# Antibody swaps against a DnaA N-terminal domain

The starting design was an antibody Fv modelled against a DnaA N-terminal domain-containing protein from Bradyrhizobium erythrophlei. All structures and outcomes here were computed, and none was tested experimentally.

Target: MLPTKAQQQAIEAKLNFVLGADTYDRWFLGFACGGLTDDTVEVFVKDGDTAAVVGTEYSWHVAVIVENVLKKPVKRVNVLSKDTSQAR

Starting Fv: VH: EVQLLESGPELVRLGASVKVSCKASGYTFTDYFMYWVKQSHGKSLEWIGYIYPKLEEASYNQKFKGKATLTVDKSSSTAFMHLNSLTSEDSAVYYCARSLRASGGGKIENYWGQGTSVTVSS VL: DIVMTQAAPSVPVTPGESVSISCRSSKSLVSYTGVINLYWFLQRPGQSPQLLIYRLSNRYSGVPDRFSGSGSGTAFTLRISKVEAEDVGVYYCMQTLELPITFGGGTKLDVK

Folding the sequences together gives this model.
């Protein structure tokens, strides 16, 4: 399932609040939640280097926030880069 | 200087409830997740769940849903784990453990409470 | 749930020798971005667990370089070269790829 526009904004606001503006702007600016399927959420960030950092450092922040906003379990977070065409 | 100080040993009756506390000091309580772990005598470690104090939001291992409830008191920098309807299988040492890194970033540091022994008697 | 298996409940060792402790996962621990969220802890007698290795092969601050972690998607090894008396205890692997977080059953380092 995809989050609504309001749910996406709530997720962004909560991430910004808990991480602080500098960390949020560095790693999450322009991020989008994709689908939630089989308790796995996909999250899209600007590029591959950002995806590596978010996947390594911030997956459980994303998981707890998405679970509470969508009212659905999140057991795993897959972090992907947006289609910027740079990596391939 | 970081310390997680758990409440003392508990001897409780079958069917009763217990609340274990974990008082944090030496760091910003709301910047870190707090994890809870069960260690049965002579057995491995089991993750119960975590709570994120800034949001007061928790996630649980399904095995412990309905058994354990995680809460915090931000004003006293204290995390709590409540266990209900105790059986002999709940007899164990229970640990609190802080997440390794602050939400805003920083260095990796590992801190565990000293453990709270809970003994359920018939 | 991802099952973490440490097949050896104990490993005998003579001080000064090297030892390897094995851990296997029921599912690949390689994340979508290629990171392996596999951790090693030591629990000395009467103490809380303490972190040795994070994300497969990174030594925690203060851990001697005689400890090293390695592995692939489902098979992991903690190597202790030149074992010392202070290394006695139970070693646990742990994964954080998926909830619930799960631990191996532990491997006791049994000093002769």
């Amino acid at each position: 399932m995809l989050p609504t526009k309001a749910q996406q904004q709530a997720i962004e606001a909560k991430l910004n609040f808990v991480l602080g503006a500098d960390t949020y702007d560095r790693w999450f600016l322009g991020f989008a939640c994709g689908g939630l399927t089989d308790d796995t959420v996909e999250v899209f960030v600007k590029d591959g280097d950002t995806a590596a950092v978010v996947g390594t450092e911030y997956s459980w922040h994303v998981a707890v926030i998405v679970e509470n906003v969508l009212k659905k379990p999140v057991k795993r977070v897959n972090v992907l880069s947006k289609d910027t065409s740079q990596a391939r | 200087e970081v310390q997680l100080l758990e409440s003392g040993p508990e001897l409780v009756r079958l069917g009763a409830s217990v609340k274990v506390s974990c008082k944090a000091s030496g760091y910003t309580f709301t910047d870190y997740f707090m994890y809870w772990v069960k260690q049965s005598h002579g057995k491995s470690l089991e993750w119960i769940g975590y709570i994120y104090p800034k949001l007061e939001e928790a996630s649980y291992n399904q095995k412990f849903k309905g058994k354990a409830t995680l809460t915090v008191d931000k004003s006293s920098s204290t995390a709590f784990m409540h266990l209900n309807s105790l059986t002999s299988e709940d007899s164990a040492v229970y640990y609190c453990a802080r997440s390794l890194r602050a939400s805003g970033g920083g260095k990796i540091e590992n801190y565990w409470g000293q453990g709270t022994s809970v003994t359920v008697s018939s | 749930d991802i099952v973490m298996t440490q097949a050896a409940p104990s490993v005998p060792v003579t001080p000064g020798e090297s030892v390897s402790i094995s851990c296997r996962s029921s599912k690949s621990l390689v994340s979508y971005t290629g990171v392996i969220n596999l951790y090693w802890f030591l629990q000395r007698p009467g103490q809380s667990p303490q972190l040795l290795i994070y994300r497969l092969s990174n030594r925690y601050s203060g851990v001697p370089d005689r400890f090293s972690g390695s592995g692939s998607g489902t098979a992991f090894t903690l190597r202790i070269s030149k074992v010392e008396a202070e290394d006695v205890g139970v070693y646990y692997c742990m994964q954080t790829l998926e909830l619930p977080i799960t631990f191996g059953g532990g491997t006791k380092l049994d000093v002769k």

Heavy- and light-chain residues carry the prefixes H: and L:, numbered sequentially along each chain; target residues have no prefix.

The heavy chain lay across helices, with H:Phe33 on Trp60, His61 and Val64, and H:Leu55 on Phe17, Val18 and Ile65. The light chain reached the strand around Arg76 and Asn78. Each candidate was made from, and compared with, the best design so far, called the parent.

## H:Leu55Val + H:Glu57Arg

This candidate ranked far worse, with no reliable binding pose. In CDR-H2, H:Leu55 had covered a hydrophobic patch and H:Glu57 had formed a salt bridge with Lys14. Valine has less reach, and arginine might repel that lysine.

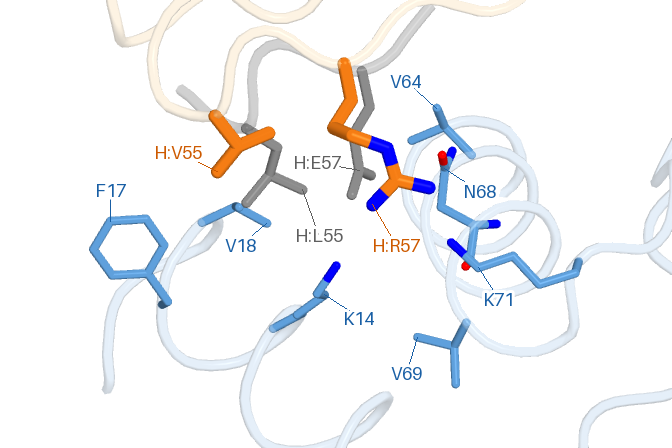
H:Leu55Val + H:Glu57Arg on the parent's pose near Lys14, Phe17 and Val18, with old side chains gray, new ones orange and target residues blue. Dashes in these pictures mark polar contacts in a single prediction; some don't hold up in repeat predictions, and the text doesn't count them.

## H:Glu57Leu + L:Thr96Trp + L:Glu98Leu

The trio was far inferior by the score and could not be placed confidently. It removed the acids paired with Lys14 and Arg76, while putting a bulky ring in CDR-L3 where threonine had only grazed Trp60.

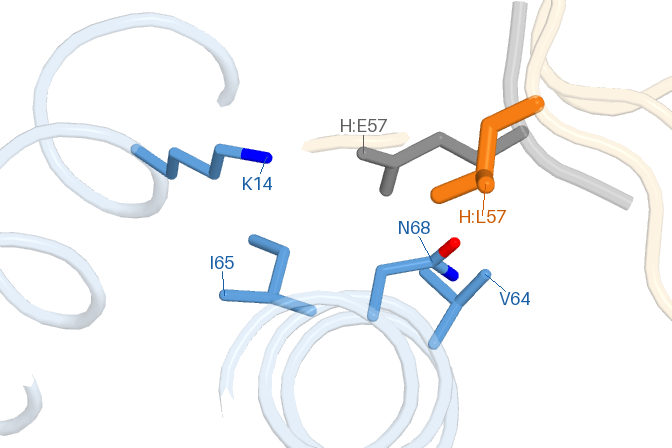
H:Glu57Leu on the parent's pose near Lys14, Val64 and Asn68.

## H:Glu57Leu + L:Thr33Val

This pair outperformed the parent in silico and replaced it. H:Leu57 traded the Lys14 salt bridge and an Asn68 hydrogen bond for packing against Val64 and Asn68. In CDR-L1, L:Val33 added Gly55 to its contacts with Ala51 and Ala52. Both surfaces seemed to suit nonpolar groups, casting suspicion on the previous candidate's CDR-L3 swaps.

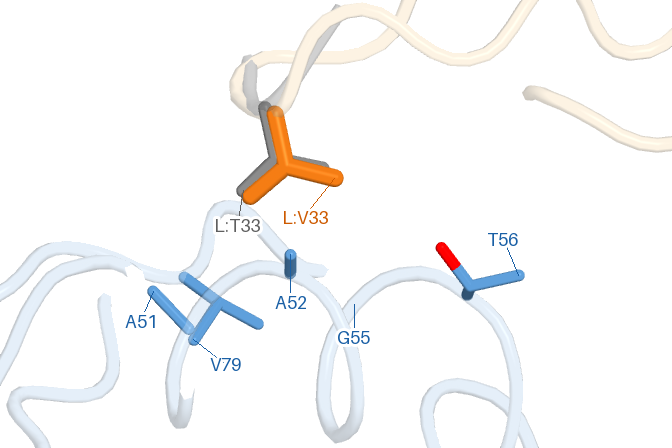
L:Thr33Val beside Ala51, Ala52 and Gly55.

## H:Tyr52Asn + L:Arg55Glu

A weaker binder was expected here. Asparagine in CDR-H2 gave up tyrosine's packing on Val18 and His61. In CDR-L2, arginine had hydrogen-bonded to the Thr56 backbone and paired with Glu57; glutamate did neither, and its charge may have been unwelcome.

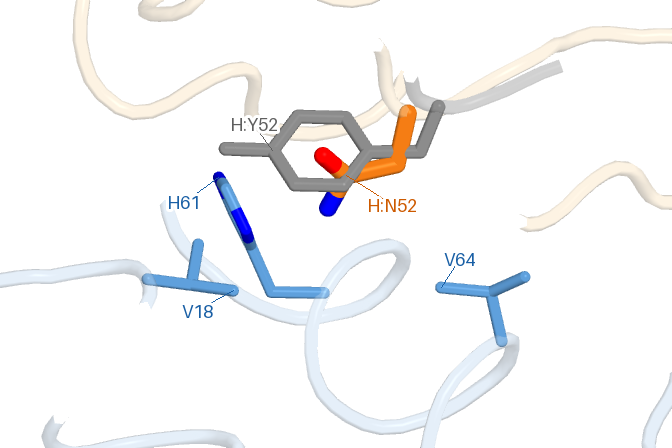
H:Tyr52Asn beside Val18, His61 and Val64.

## H:Ser103Gly + L:Tyr32Asn

The candidate ranked better and became the parent. In CDR-H3, glycine surrendered serine's hydrogen bond to His61, but the backbones of H:Ala102 and H:Gly104 gained bonds to His61 and Tyr58, perhaps through added flexibility. In CDR-L1, asparagine stayed against Asn78 and exchanged Leu80 packing for a hydrogen bond to the Val79 backbone.

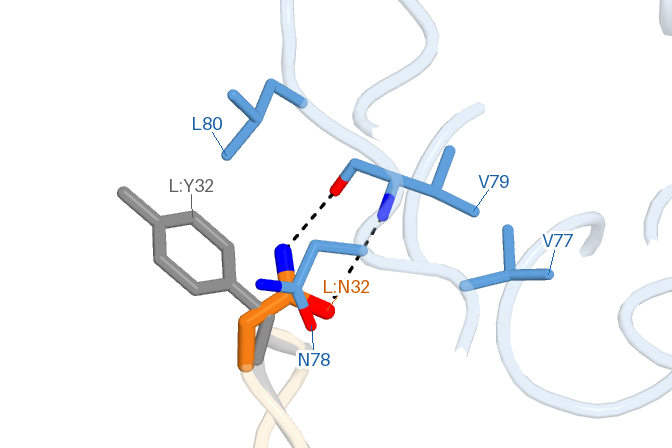
L:Tyr32Asn beside Asn78, Val79 and Leu80.

## H:Phe33Trp + L:Leu97Ala

These swaps underperformed badly in silico. Despite its size, tryptophan in CDR-H1 lost Trp60, as did nearby H:Tyr50. Alanine in CDR-L3 was apparently too short to pack against Arg76 as leucine had.

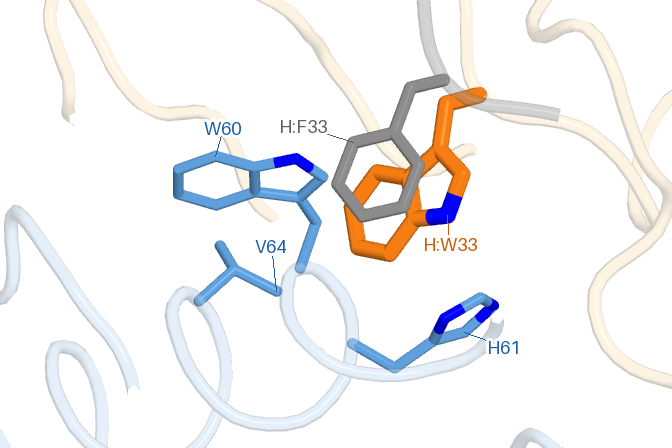
H:Phe33Trp beside Trp60, His61 and Val64.

## H:Tyr50Arg + H:Leu55Arg + L:Val33Gly

The result ranked far worse, without a dependable pose. Charges replaced CDR-H2 side chains that had covered Trp60, Val64 and the Phe17 patch, probably a poor match for those nonpolar surfaces. Glycine also removed the side chain resting on Ala51 and Ala52.

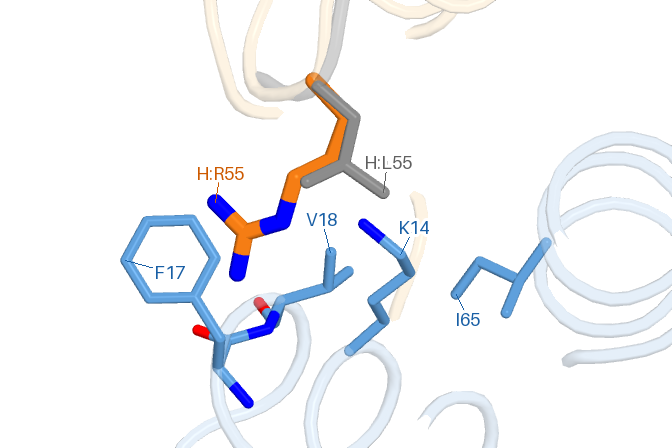
H:Leu55Arg on the parent's pose near Phe17, Val18 and Ile65.

## H:Arg101Gln + L:Asn32Ser

The ranking was essentially unchanged, so the parent stayed. Glutamine in CDR-H3 exchanged a salt bridge with Glu57 for a Ser59 hydrogen bond and Trp60 packing. Serine preserved the Val79 backbone bond, suggesting that either small polar residue could serve.

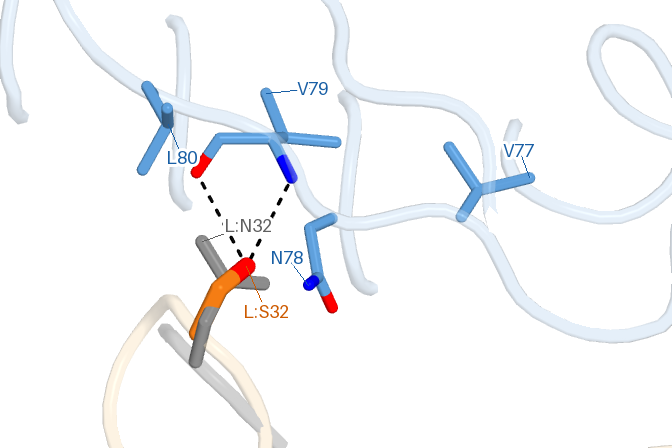
L:Asn32Ser beside Asn78 and Val79.

## H:Phe33Ser + L:Leu99Pro

This pair was far inferior by the score, and its pose was uncertain. Serine removed the ring lying on Trp60, His61 and Val64. In CDR-L3, L:Leu99 had made a backbone-to-backbone hydrogen bond with Lys75, which proline, lacking an amide hydrogen, may have prevented.

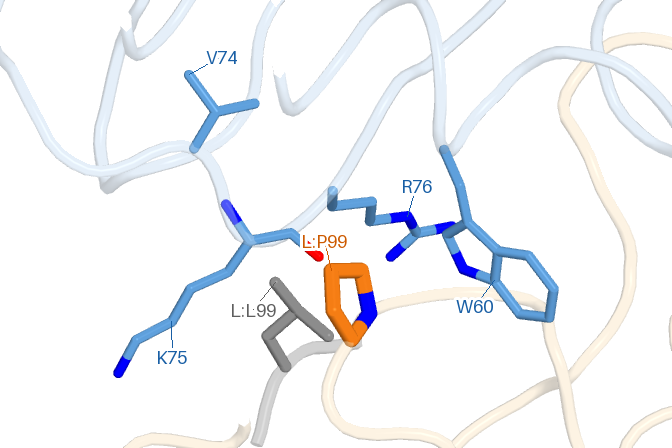
L:Leu99Pro beside Trp60 and Lys75.

## L:Ser31Lys + L:Glu98Trp + L:Leu99Ile

Predicted binding weakened. Tryptophan still touched Arg76 but could not form its salt bridge, while lysine in CDR-L1 brought positive charge nearby. Isoleucine held the Lys75 bond but lost Trp60. Poorer charge matching was a plausible cause.

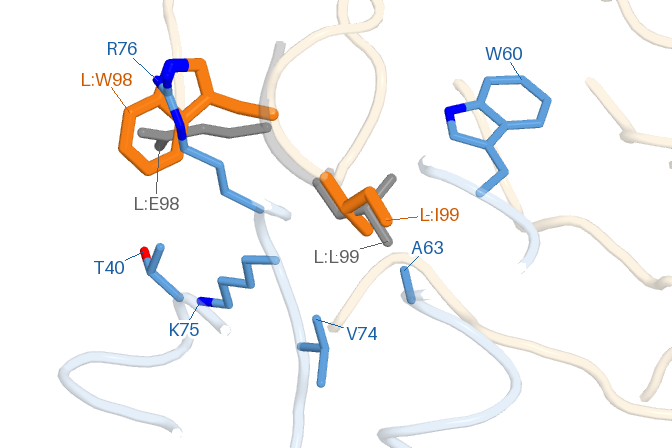
L:Glu98Trp + L:Leu99Ile beside Trp60, Lys75 and Arg76.

## H:Leu57Ile + L:Asn32Leu

The candidate ranked worse. Isoleucine kept leucine's contacts with Val64 and Asn68. L:Leu32, like the original tyrosine, reached Leu80 but made no bond to Val79, making that lost bond the likelier explanation.

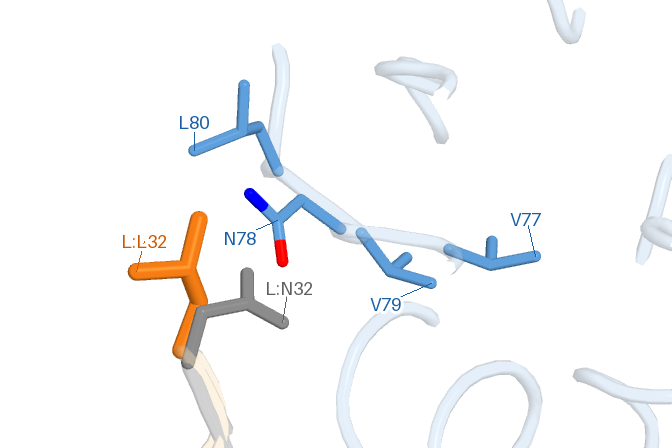
L:Asn32Leu beside Asn78, Val79 and Leu80.

## H:Tyr35Lys + H:Gly103Leu

A much weaker binder was expected. Lysine in CDR-H1 lost tyrosine's light touch on Trp60 and may have been awkward to bury. Leucine packed on His61, but H:Ala102 lost its backbone bond to that residue.

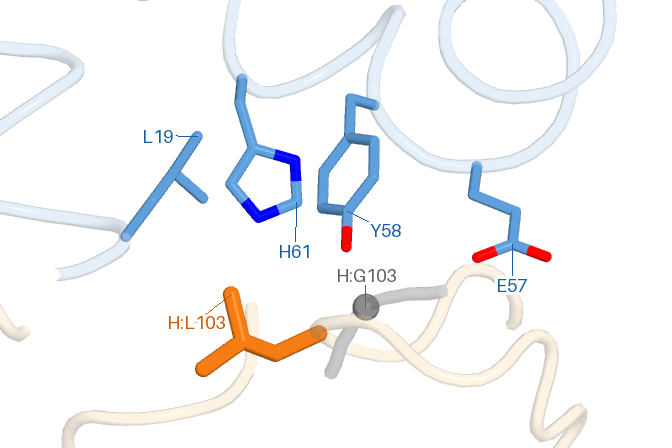
H:Gly103Leu beside Glu57, Tyr58 and His61.

## H:Ala102Ser + L:Asn37Glu + L:Thr96Ser

These swaps roughly tied with the parent and were not kept. H:Ser102 lost the His61 bond, which therefore seemed dispensable. CDR-L1 position 37 had no lasting target contact with either residue, and L:Ser96 gave up only a glancing contact with Trp60.

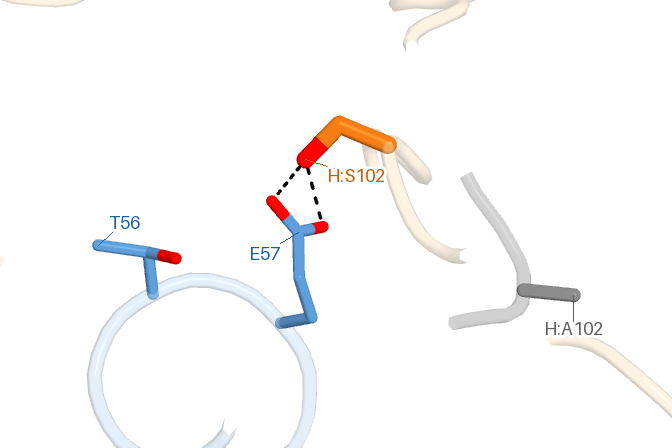
H:Ala102Ser near Thr56 and Glu57, with the parent laid onto the new pose.

## H:Gly105Asn + L:Leu99Gly

This combination underperformed in silico. L:Gly99 retained the Lys75 backbone bond but lost leucine's packing on Trp60 and Lys75, suggesting that the side chain mattered too. H:Asn105 made no stable contact, and CDR-H3 lost its Glu57 salt bridge and His61 bond.

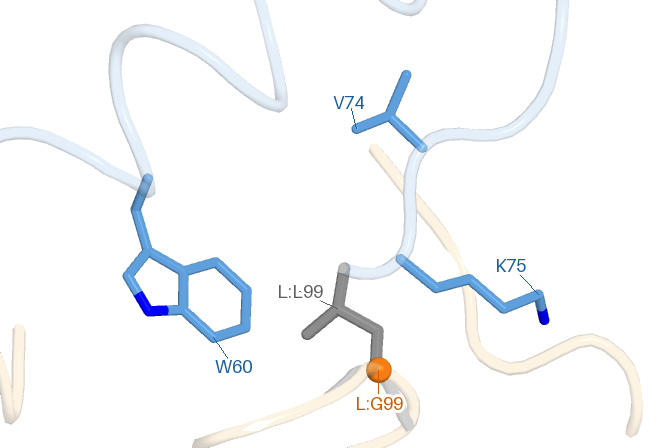
L:Leu99Gly beside Trp60 and Lys75.

## H:Ala58Tyr + H:Ala102Arg + L:Leu99Tyr

The candidate ranked far worse. L:Tyr99 preserved leucine's contacts, H:Arg102 added a bond to the Val18 backbone, and H:Tyr58 in CDR-H2 only brushed Glu67 and Asn68. However, H:Tyr50, H:Tyr52 and H:Leu55 each lost some packing, so the added bulk may have displaced CDR-H2.

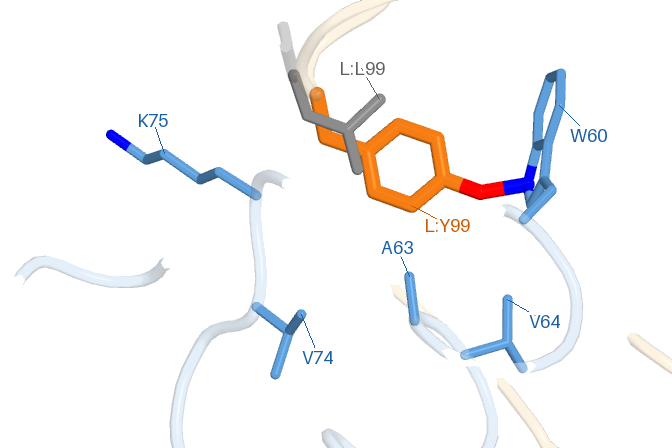
L:Leu99Tyr beside Trp60, Val64 and Lys75.

## H:Tyr35Phe + H:Tyr52Gln + H:Gly104Val

This trio was superior by the score and was carried forward. Phenylalanine packed on Trp60, which tyrosine had only skimmed. Glutamine kept Val18 but released His61, and valine lost glycine's backbone bond to Tyr58. Elsewhere, H:Leu57 gained Ile65. With such mixed changes, the contacts did not clearly explain the gain.

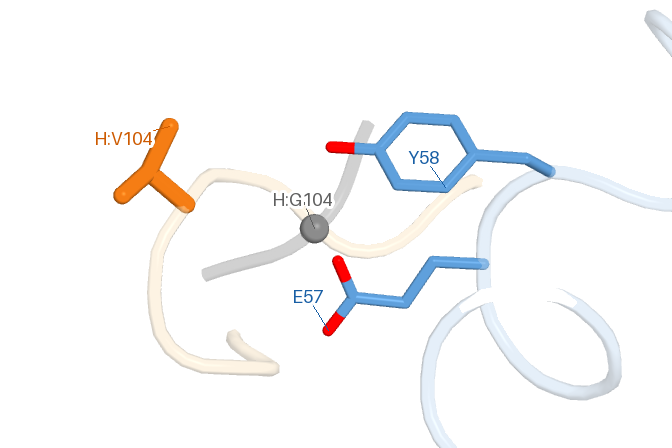
H:Gly104Val near Glu57 and Tyr58.

## H:Lys54Arg + L:Leu99Ile

Predicted binding held about level, and the parent remained. Arginine in CDR-H2 packed on Phe17 and Val18 as lysine had, shifting its hydrogen bond from the backbone of Phe17 to that of Val18. Isoleucine retained both the packing and the bond at Lys75.

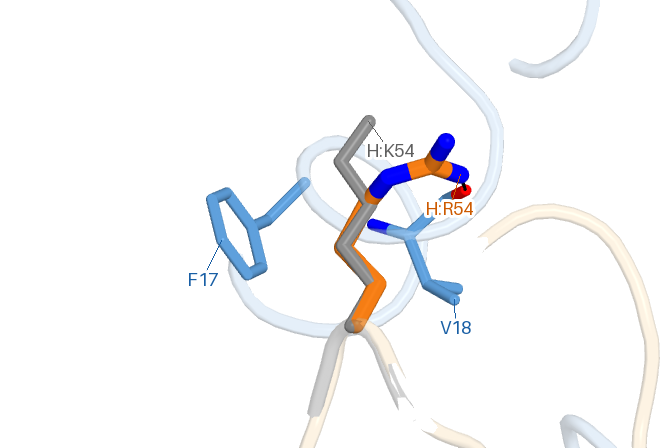
H:Lys54Arg beside Phe17 and Val18.

## H:Phe35Tyr + H:Arg101Gln + L:Asn32Ser

The candidate ranked about equally and was set aside. Tyrosine now packed on Trp60 as phenylalanine had, and serine again kept the Val79 bond. Where arginine had made only slight contact, glutamine hydrogen-bonded to Ser59 and Trp60, yet the extra bonds brought no net gain.

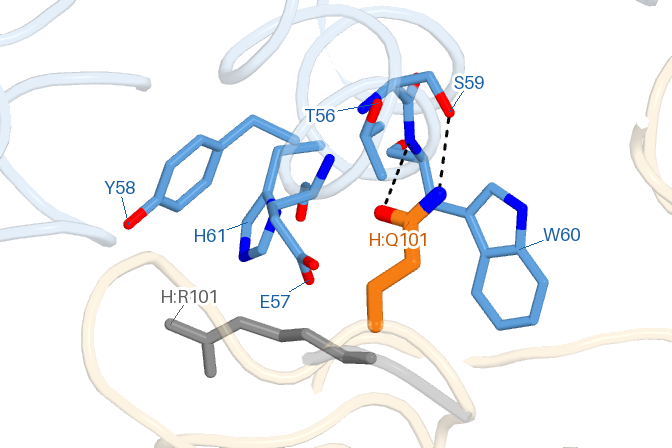
H:Arg101Gln beside Glu57, Ser59 and Trp60.

## The resulting design

The best design carried H:Tyr35Phe + H:Tyr52Gln + H:Glu57Leu + H:Ser103Gly + H:Gly104Val + L:Tyr32Asn + L:Thr33Val. It ranked far better than the start, with a confidently predicted interface.

Final Fv: VH: EVQLLESGPELVRLGASVKVSCKASGYTFTDYFMFWVKQSHGKSLEWIGYIQPKLELASYNQKFKGKATLTVDKSSSTAFMHLNSLTSEDSAVYYCARSLRAGVGGKIENYWGQGTSVTVSS VL: DIVMTQAAPSVPVTPGESVSISCRSSKSLVSNVGVINLYWFLQRPGQSPQLLIYRLSNRYSGVPDRFSGSGSGTAFTLRISKVEAEDVGVYYCMQTLELPITFGGGTKLDVK

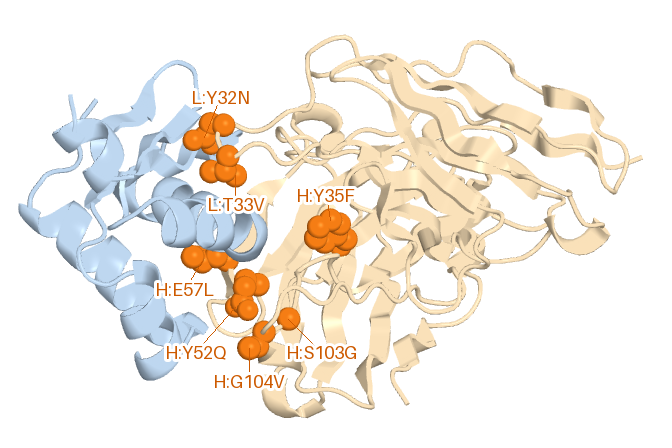
The final complex, with the target pale blue, the binder pale orange and the changed side chains as orange spheres.

## What the target wants from a binder

Because swaps always came in groups, single-position preferences remain inferences. On the helices, the predictions favored hydrophobic coverage: H:Phe33, H:Tyr50 and an aromatic at H:35 around Trp60, leucines at H:55 and H:57 over Phe17, Val18, Val64 and Ile65, and L:Val33 on Ala51 and Ala52. Lysine or arginine at H:54 could both pack and bond to the helix backbone.

Along the strand, they favored asparagine or serine at L:32 to bond with Val79, L:Leu97 and acidic L:Glu98 against Arg76, and leucine or isoleucine at L:99 to pack and pair backbones with Lys75.

The predictions argued against positive charges in the hydrophobic patches, resizing H:Phe33, proline or glycine at L:99, and losing the Arg76 salt bridge. Extra bulk or hydrogen bonds alone did not reliably improve predicted binding.